Variants of a minibinder against rat glutathione S-transferase alpha-5

The target was the GST C-terminal domain of glutathione S-transferase alpha-5 from Rattus norvegicus.

Target sequence: DMKERALIDMYAEGVADLELMVLYYPYMPPGEKEASLAKIKDKARNRYFPAYEKVLKSHGQDYLVGNKLSRADVSLVELLYHVEEMDPGIVDNFPLLKALRTRVSNLPTVKKFLQPGSQRKPF

Starting minibinder sequence: SAQEEYERAIELALLSALVVKDIEGLSEEETREYIRKKYERYARIGRKFGVPVPSFEEVWAEYLRRQ

Modelled complex:
């Protein structure tokens, strides 16, 4: 439990690290957007996503920690949605992440949100 | 646009909060604080670049509406 909590925190912190770059991207000056995008895609493809794929492969279970859904999984899938908008098809290179994304996406609350036009209206 | 991408990030954060609340058994106050932490990160970025951002209370009201 305490070990699992520590792992959940560690994995969520890793997700947050890359997520911050993704959140800054839309605001970058036009001359810097291309470099920022390339850096995000490179970090996702070559560092972050391989690391999480390896975690799932190492235990063969459906979720990052403890064989059950945790906030680490939710955070990772949120990041996957963001990065897929930037680099369509990137998740196809990571079959375990793709399966995790599918599992989280099929949660009733998430499925309802992902329907076009329903839960995505701005304030 | 930057505004639209900001609003999408907020939408995903609200979705995350709904799911996390259920799996971790968060109280309403704990959920509010979870959303506030995400909101402050996004709002700080939006204000830095001069993009209009909703208030935290508007975001919280939207979360409650989706309950």
């Amino acid at each position: 439990d305490m070990k699992e909590r520590a792992l959940i925190d560690m994995y969520a912190e890793g997700v947050a690290d890359l997520e911050l770059m993704v959140l800054y991207y839309p605001y970058m000056p036009p001359g810097e957007k291309e470099a920022s995008l390339a850096k995000i895609k490179d970090k996702a493809r070559n560092r972050y996503f391989p690391a999480y794929e390896k975690v799932l492969k190492s235990h063969g279970q459906d979720y990052l920690v403890g064989n059950k859904l945790s906030r680490a999984d939710v955070s990772l899938v949120e990041l996957l949605y963001h990065v897929e908008e930037m680099d369509p098809g990137i998740v196809d290179n990571f079959p375990l992440l793709k399966a995790l994304r599918t599992r989280v996406s099929n949660l009733p609350t998430v499925k309802k949100f992902l329907q076009p036009g329903s839960q995505r209206k701005p304030f | 646009s930057a505004q639209e991408e900001y609003e999408r990030a907020i939408e995903l954060a609200l979705l995350s909060a709904l799911v996390v609340k259920d799996i971790e058994g968060l109280s309403e106050e704990e959920t509010r604080e979870y959303i506030r932490k995400k909101y402050e990160r996004y709002a700080r970025i939006g204000r830095k670049f001069g993009v209009p951002v909703p208030s935290f209370e508007e975001v919280w009201a939207e979360y409650l509406r989706r309950q």

All structures and binding effects described here were predicted by computation, and none was measured experimentally.

In round 1, the binder carrying R41K was predicted to bind about as well as the starting design. R41, in binder helix 2, only grazed target A16, L20 and L23, and the lysine found no stable partner. Exchanging one flexible cation for another at so loosely engaged a position seemed to matter little, and the starting sequence remained the working design.

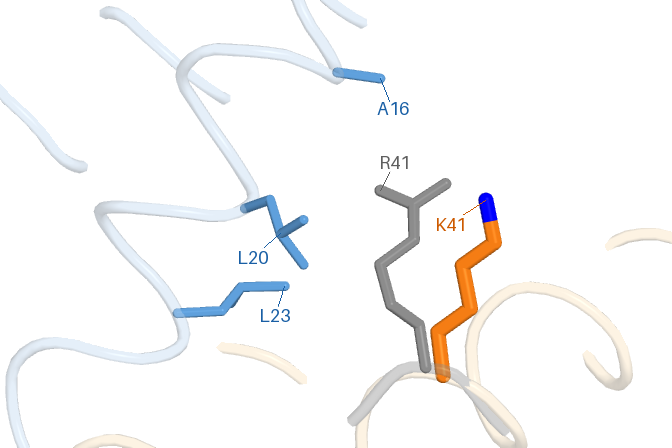
R41K near target A16, L20 and L23, with the old side chain in gray, the new one in orange and target residues in blue. Only one of the repeated predictions is pictured each time, with dashes for its possible hydrogen bonds; the text counts only contacts that most of the models share.

In round 2, G46A appeared beneficial to predicted binding. The glycine in helix 2 had hardly reached target Y27, whereas alanine packed against it. The added methyl group probably filled a small gap beside the ring and may also have steadied the helix. Binder R41 gained a salt bridge to target E19, while binder I10 and E62 lost contact with target F123. The mutation was kept.

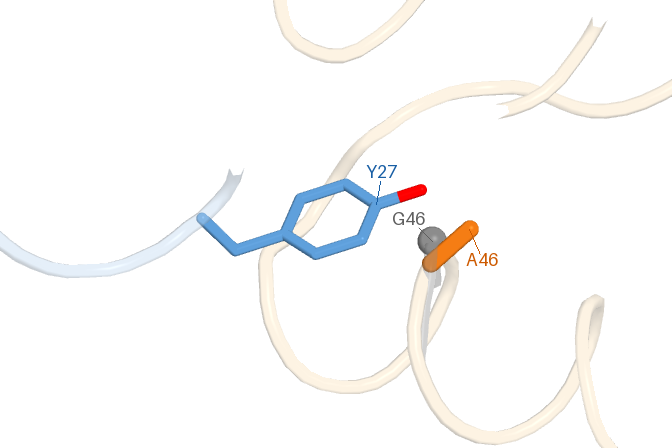
G46A beside target Y27.

Variant A46S, assessed in round 3, showed a loss in predicted affinity. Serine replaced the packing against target Y27 with a hydrogen bond. Binder L12 and Y42 lost contacts with target E78, and the bridge from binder R41 to target E19 disappeared. A small nonpolar group seemed to suit this site better than a hydroxyl, which is costly to remove from water, and alanine was retained.

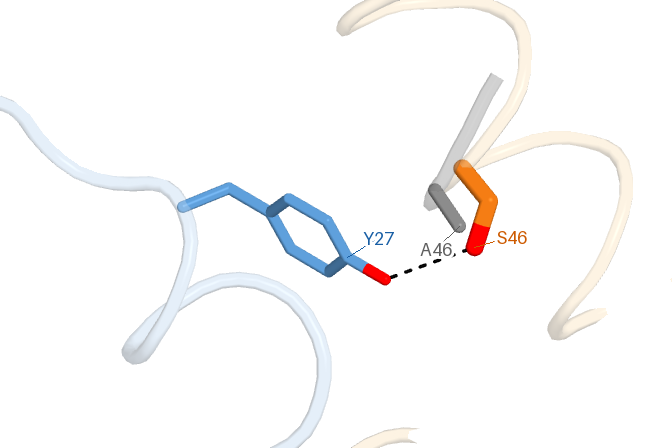
A46S beside target Y27.

In round 4, the binder carrying F49Y matched the working design in modelled binding. Either ring at this helix 2 position lay against target Y24 and Y27, suggesting that the shared aromatic surface did the work and the hydroxyl added little. Phenylalanine stayed.

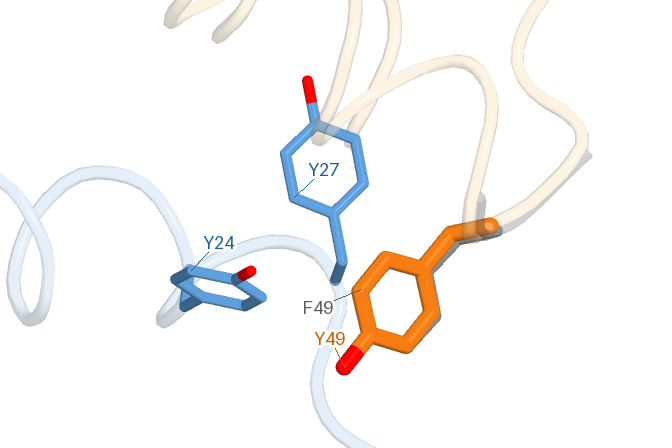
F49Y with target Y24 and Y27.

In round 5, E7M appeared inconsequential for predicted binding. Neither the glutamate in helix 1 of the working design nor the methionine held a persistent contact with the target, which was consistent with the neutral result. The mutation was not adopted.

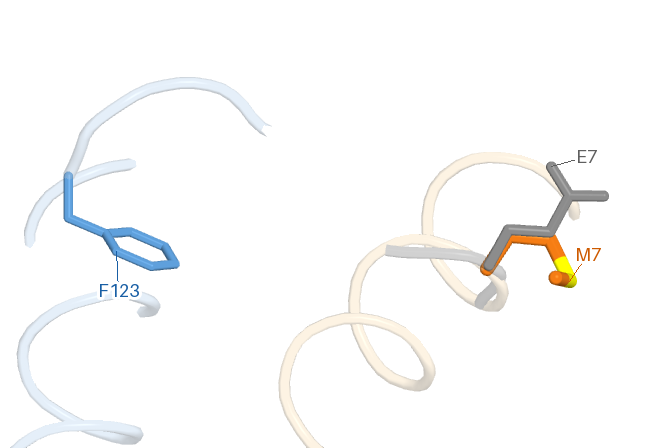
E7M near target F123.

Variant E24F/F49V, in round 6, showed a large loss in predicted affinity. Binder E24, in helix 1, had formed a salt bridge with target R71, and binder F49 had rested on target Y24 and Y27. The variant could not be placed reliably on the target, so its contacts were unknown. Removal of the charge, the ring or both could have been responsible, and both mutations were discarded.

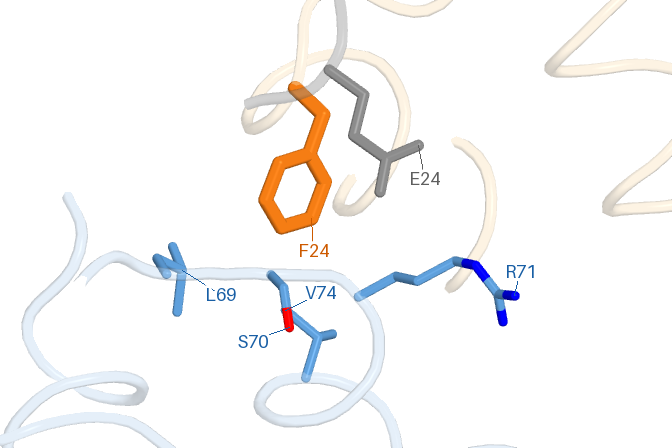
E24F with target L69, S70, R71 and V74.

In round 7, the binder carrying I45R fell far short of the working design in computed binding. I45, in helix 2, had packed against target L23, Y24 and Y27. Arginine still reached the tyrosines but lost the leucine. Binder F49 also came away from target Y24, and binder R41 lost its bonds to target A16 and E19. A long, charged side chain probably fitted this hydrophobic patch poorly, and isoleucine was retained.

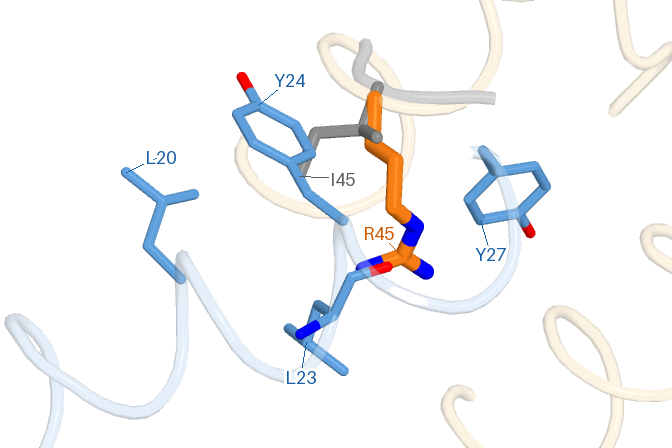
I45R with target L20, L23, Y24 and Y27.

In round 8, I23T appeared strongly detrimental to predicted binding. The isoleucine in helix 1 had lain against the target loop residues L69 and S70, and no trustworthy bound arrangement emerged with threonine. Although also beta-branched, threonine is smaller and more polar, so it may have offered too little nonpolar surface to the loop. The working design was unchanged.

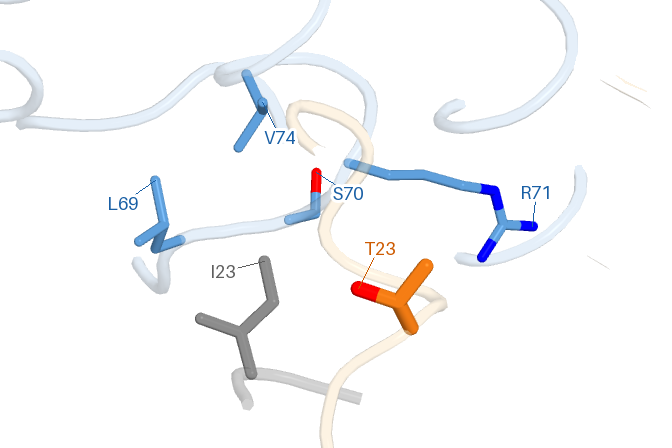
I23T, superimposed on the earlier design's pose, with target L69, S70, R71 and V74.

Variant Q67R, in round 9, gave a gain in predicted affinity. Neither glutamine nor arginine at the binder's C terminus engaged the target consistently. Binder R41 gained packing against target L23, but the contacts did not explain how the terminal mutation helped. Q67R joined G46A in the working design.

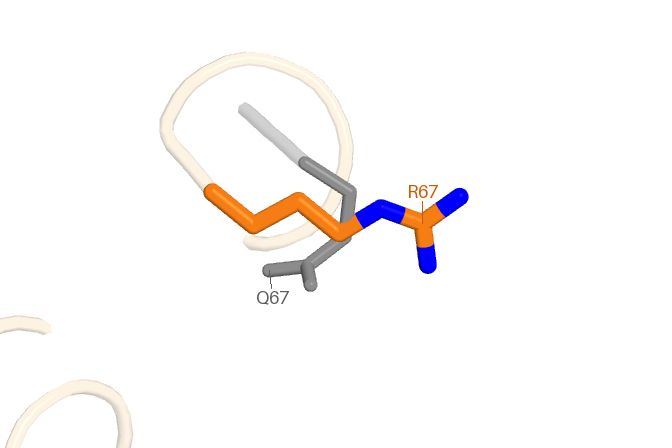
Q67R, with no target residue close enough to be drawn.

In round 10, the binder carrying K38Y was predicted to bind far less well than the working design. K38, in helix 2, had formed a salt bridge with target E78, which the tyrosine only brushed. Binder L12, L15 and L18 also lost packing against target Y81, V110 and T109, respectively. New contacts, including a salt bridge from binder K37 to target E13, evidently did not compensate. The result suggested that target E78 needed a positive partner here, and lysine was kept.

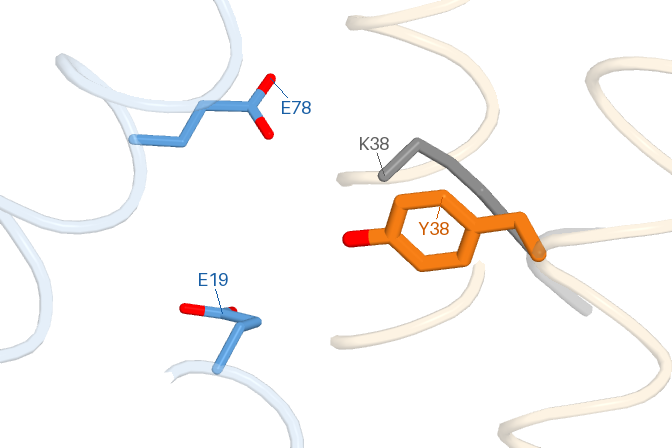
K38Y with target E19 and E78.

In round 11, F49I appeared highly detrimental to modelled binding. Isoleucine kept contact with target Y27 but no longer reached target Y24, and binder A46 lost its own packing on target Y27. Taken with the tolerated tyrosine and the unfavorable double mutant containing valine, this suggested that position 49 needed a broad aromatic ring to span the target tyrosines, and that hydrophobicity alone was insufficient. The mutation was dropped.

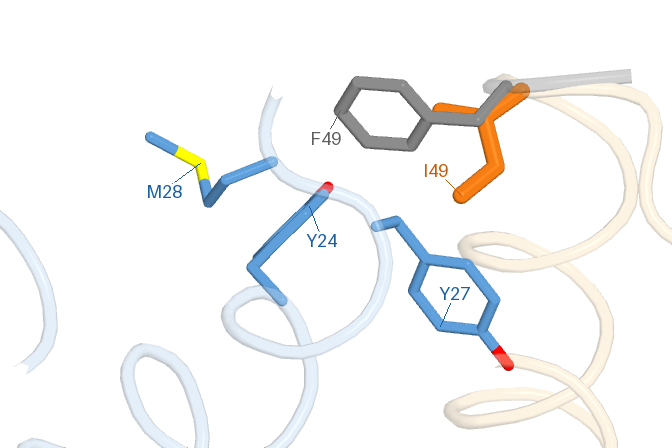
F49I with target Y24, Y27 and M28.

Variant Y42R, in round 12, produced a large gain in predicted affinity. The tyrosine in helix 2 had packed against target L23 and hydrogen bonded to target E78. Arginine preserved that packing and formed salt bridges with target E19 and E78, while binder R41 gained contact with target L20. Arginine probably suited the site because its aliphatic stem could cover the leucine while its guanidinium group met the nearby carboxylates, partners it had lacked at position 45. Y42R was carried forward.

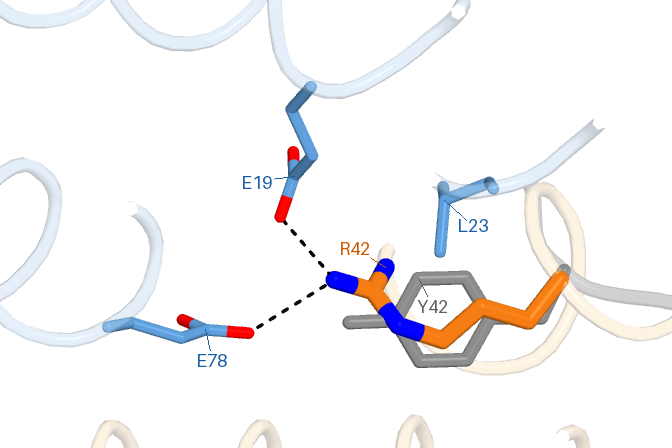
Y42R with target E19, L23 and E78.

In round 13, the binder carrying I23K/A46W greatly underperformed the working design in predicted binding. Lysine retained the isoleucine's contact with target L69 but lost target S70. Tryptophan, despite its bulk, touched target Y27 only lightly, as alanine did in this working design. Binder L12 separated from target Y81 and H82, and binder V19 from target V74. A charge against the loop or crowding at position 46 could have shifted the binder, but the effects could not be separated. Neither mutation was kept.

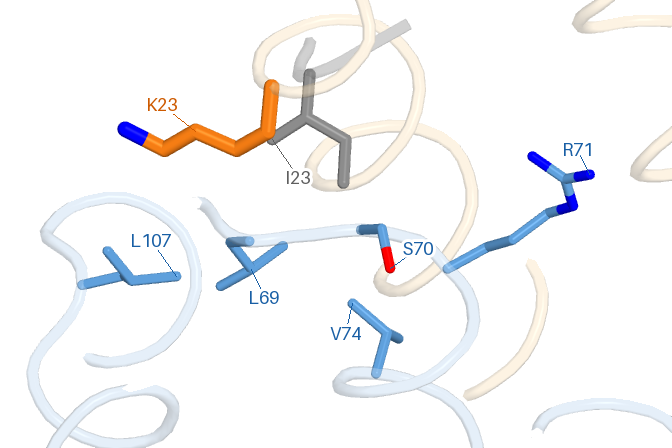
I23K with target L69, S70, R71, V74 and L107.

In round 14, D22E/R41L appeared beneficial to computed binding. D22, in helix 1, had scarcely reached target T109, whereas the longer glutamate hydrogen bonded to it. Leucine at binder position 41 kept the packing on target L20 and L23 but gave up the salt bridge to target E19 and a hydrogen bond to the backbone of target A16. Binder E7 also gained packing and a backbone hydrogen bond with target F123. Both mutations entered the working design, although neither could be credited individually.

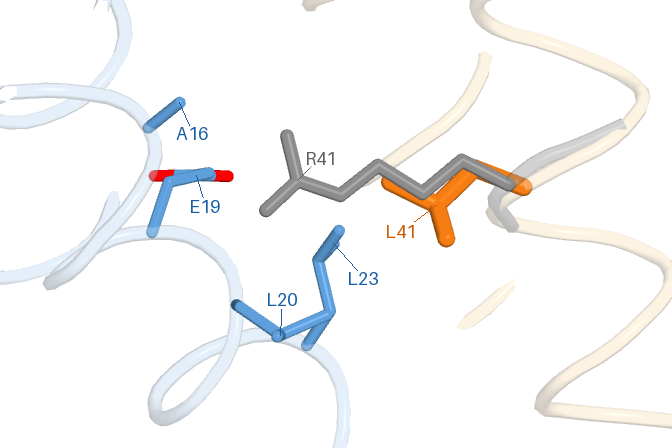
R41L with target A16, E19, L20 and L23.

Variant L41K, in round 15, showed essentially no change in predicted affinity. Lysine stayed against target L23 but lost target L20, and binder E7 lost its packing on target P122 and its hydrogen bond to target F123. As in round 1, position 41 seemed tolerant, perhaps because it contributed only modestly to the interface. Leucine remained.

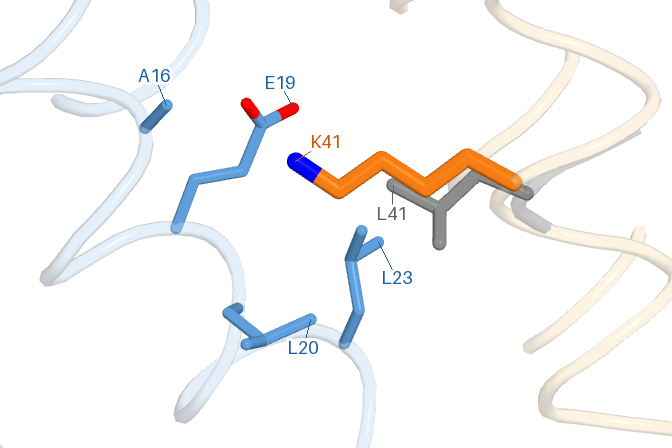
L41K with target A16, E19, L20 and L23.

In round 16, the binder carrying E7L/L12F underperformed the working design in modelled binding. Leucine at position 7 still packed against target F123 but lost the hydrogen bond to its backbone and the contact with target P122. Phenylalanine at position 12, also in helix 1, kept contact with target E78, Y81 and H82 and additionally reached target E85. The lost hydrogen bond or a poorer fit of the larger ring might have contributed, but neither mutation was tested alone. Both were rejected.

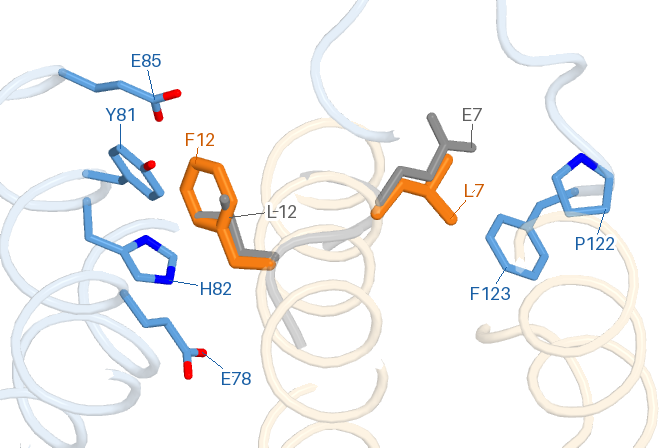
E7L/L12F with target E78, Y81, H82, E85, P122 and F123.

The best design overall was the working design from round 14, which carried D22E/R41L/Y42R/G46A/Q67R. It was predicted to bind far better than the starting design, and its interface was modelled with confidence.

Final minibinder sequence: SAQEEYERAIELALLSALVVKEIEGLSEEETREYIRKKYELRARIARKFGVPVPSFEEVWAEYLRRR

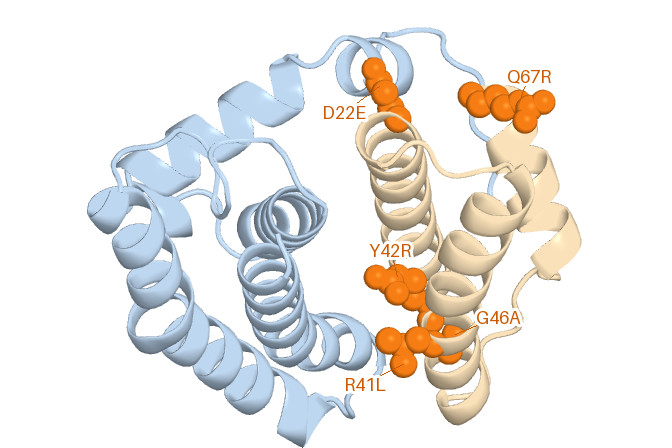
The final complex, with the target in pale blue, the binder in pale orange and side chains that differ from the start as orange spheres.

Taken together, the predictions favored a binder whose helix 2 matched an acidic patch and a hydrophobic patch on the target. The acidic patch called for positive charge, with lysine at binder position 38 facing target E78 and arginine at 42 bridging target E19 and E78. The hydrophobic patch of target L23, Y24 and Y27 was best served by isoleucine at binder position 45, alanine at 46 and phenylalanine or tyrosine at 49.

Along helix 1, the predictions favored isoleucine at position 23 against target L69 and S70. The best model also placed binder L12, L15, L18, V19 and V20 over a surface including target V74, Y81, V110 and F113, and paired binder E22 with target T109 and binder E24 with target R71, although these contributions were not isolated. Binder position 41 accepted leucine, lysine or arginine, position 7 tolerated methionine when disengaged, and arginine was favored at 67 for no evident structural reason. The changes to avoid, according to the predictions, were tyrosine in place of the charge at 38, arginine at 45, glycine or serine at 46, a smaller polar residue at 23 and a branched aliphatic side chain in place of the ring at 49.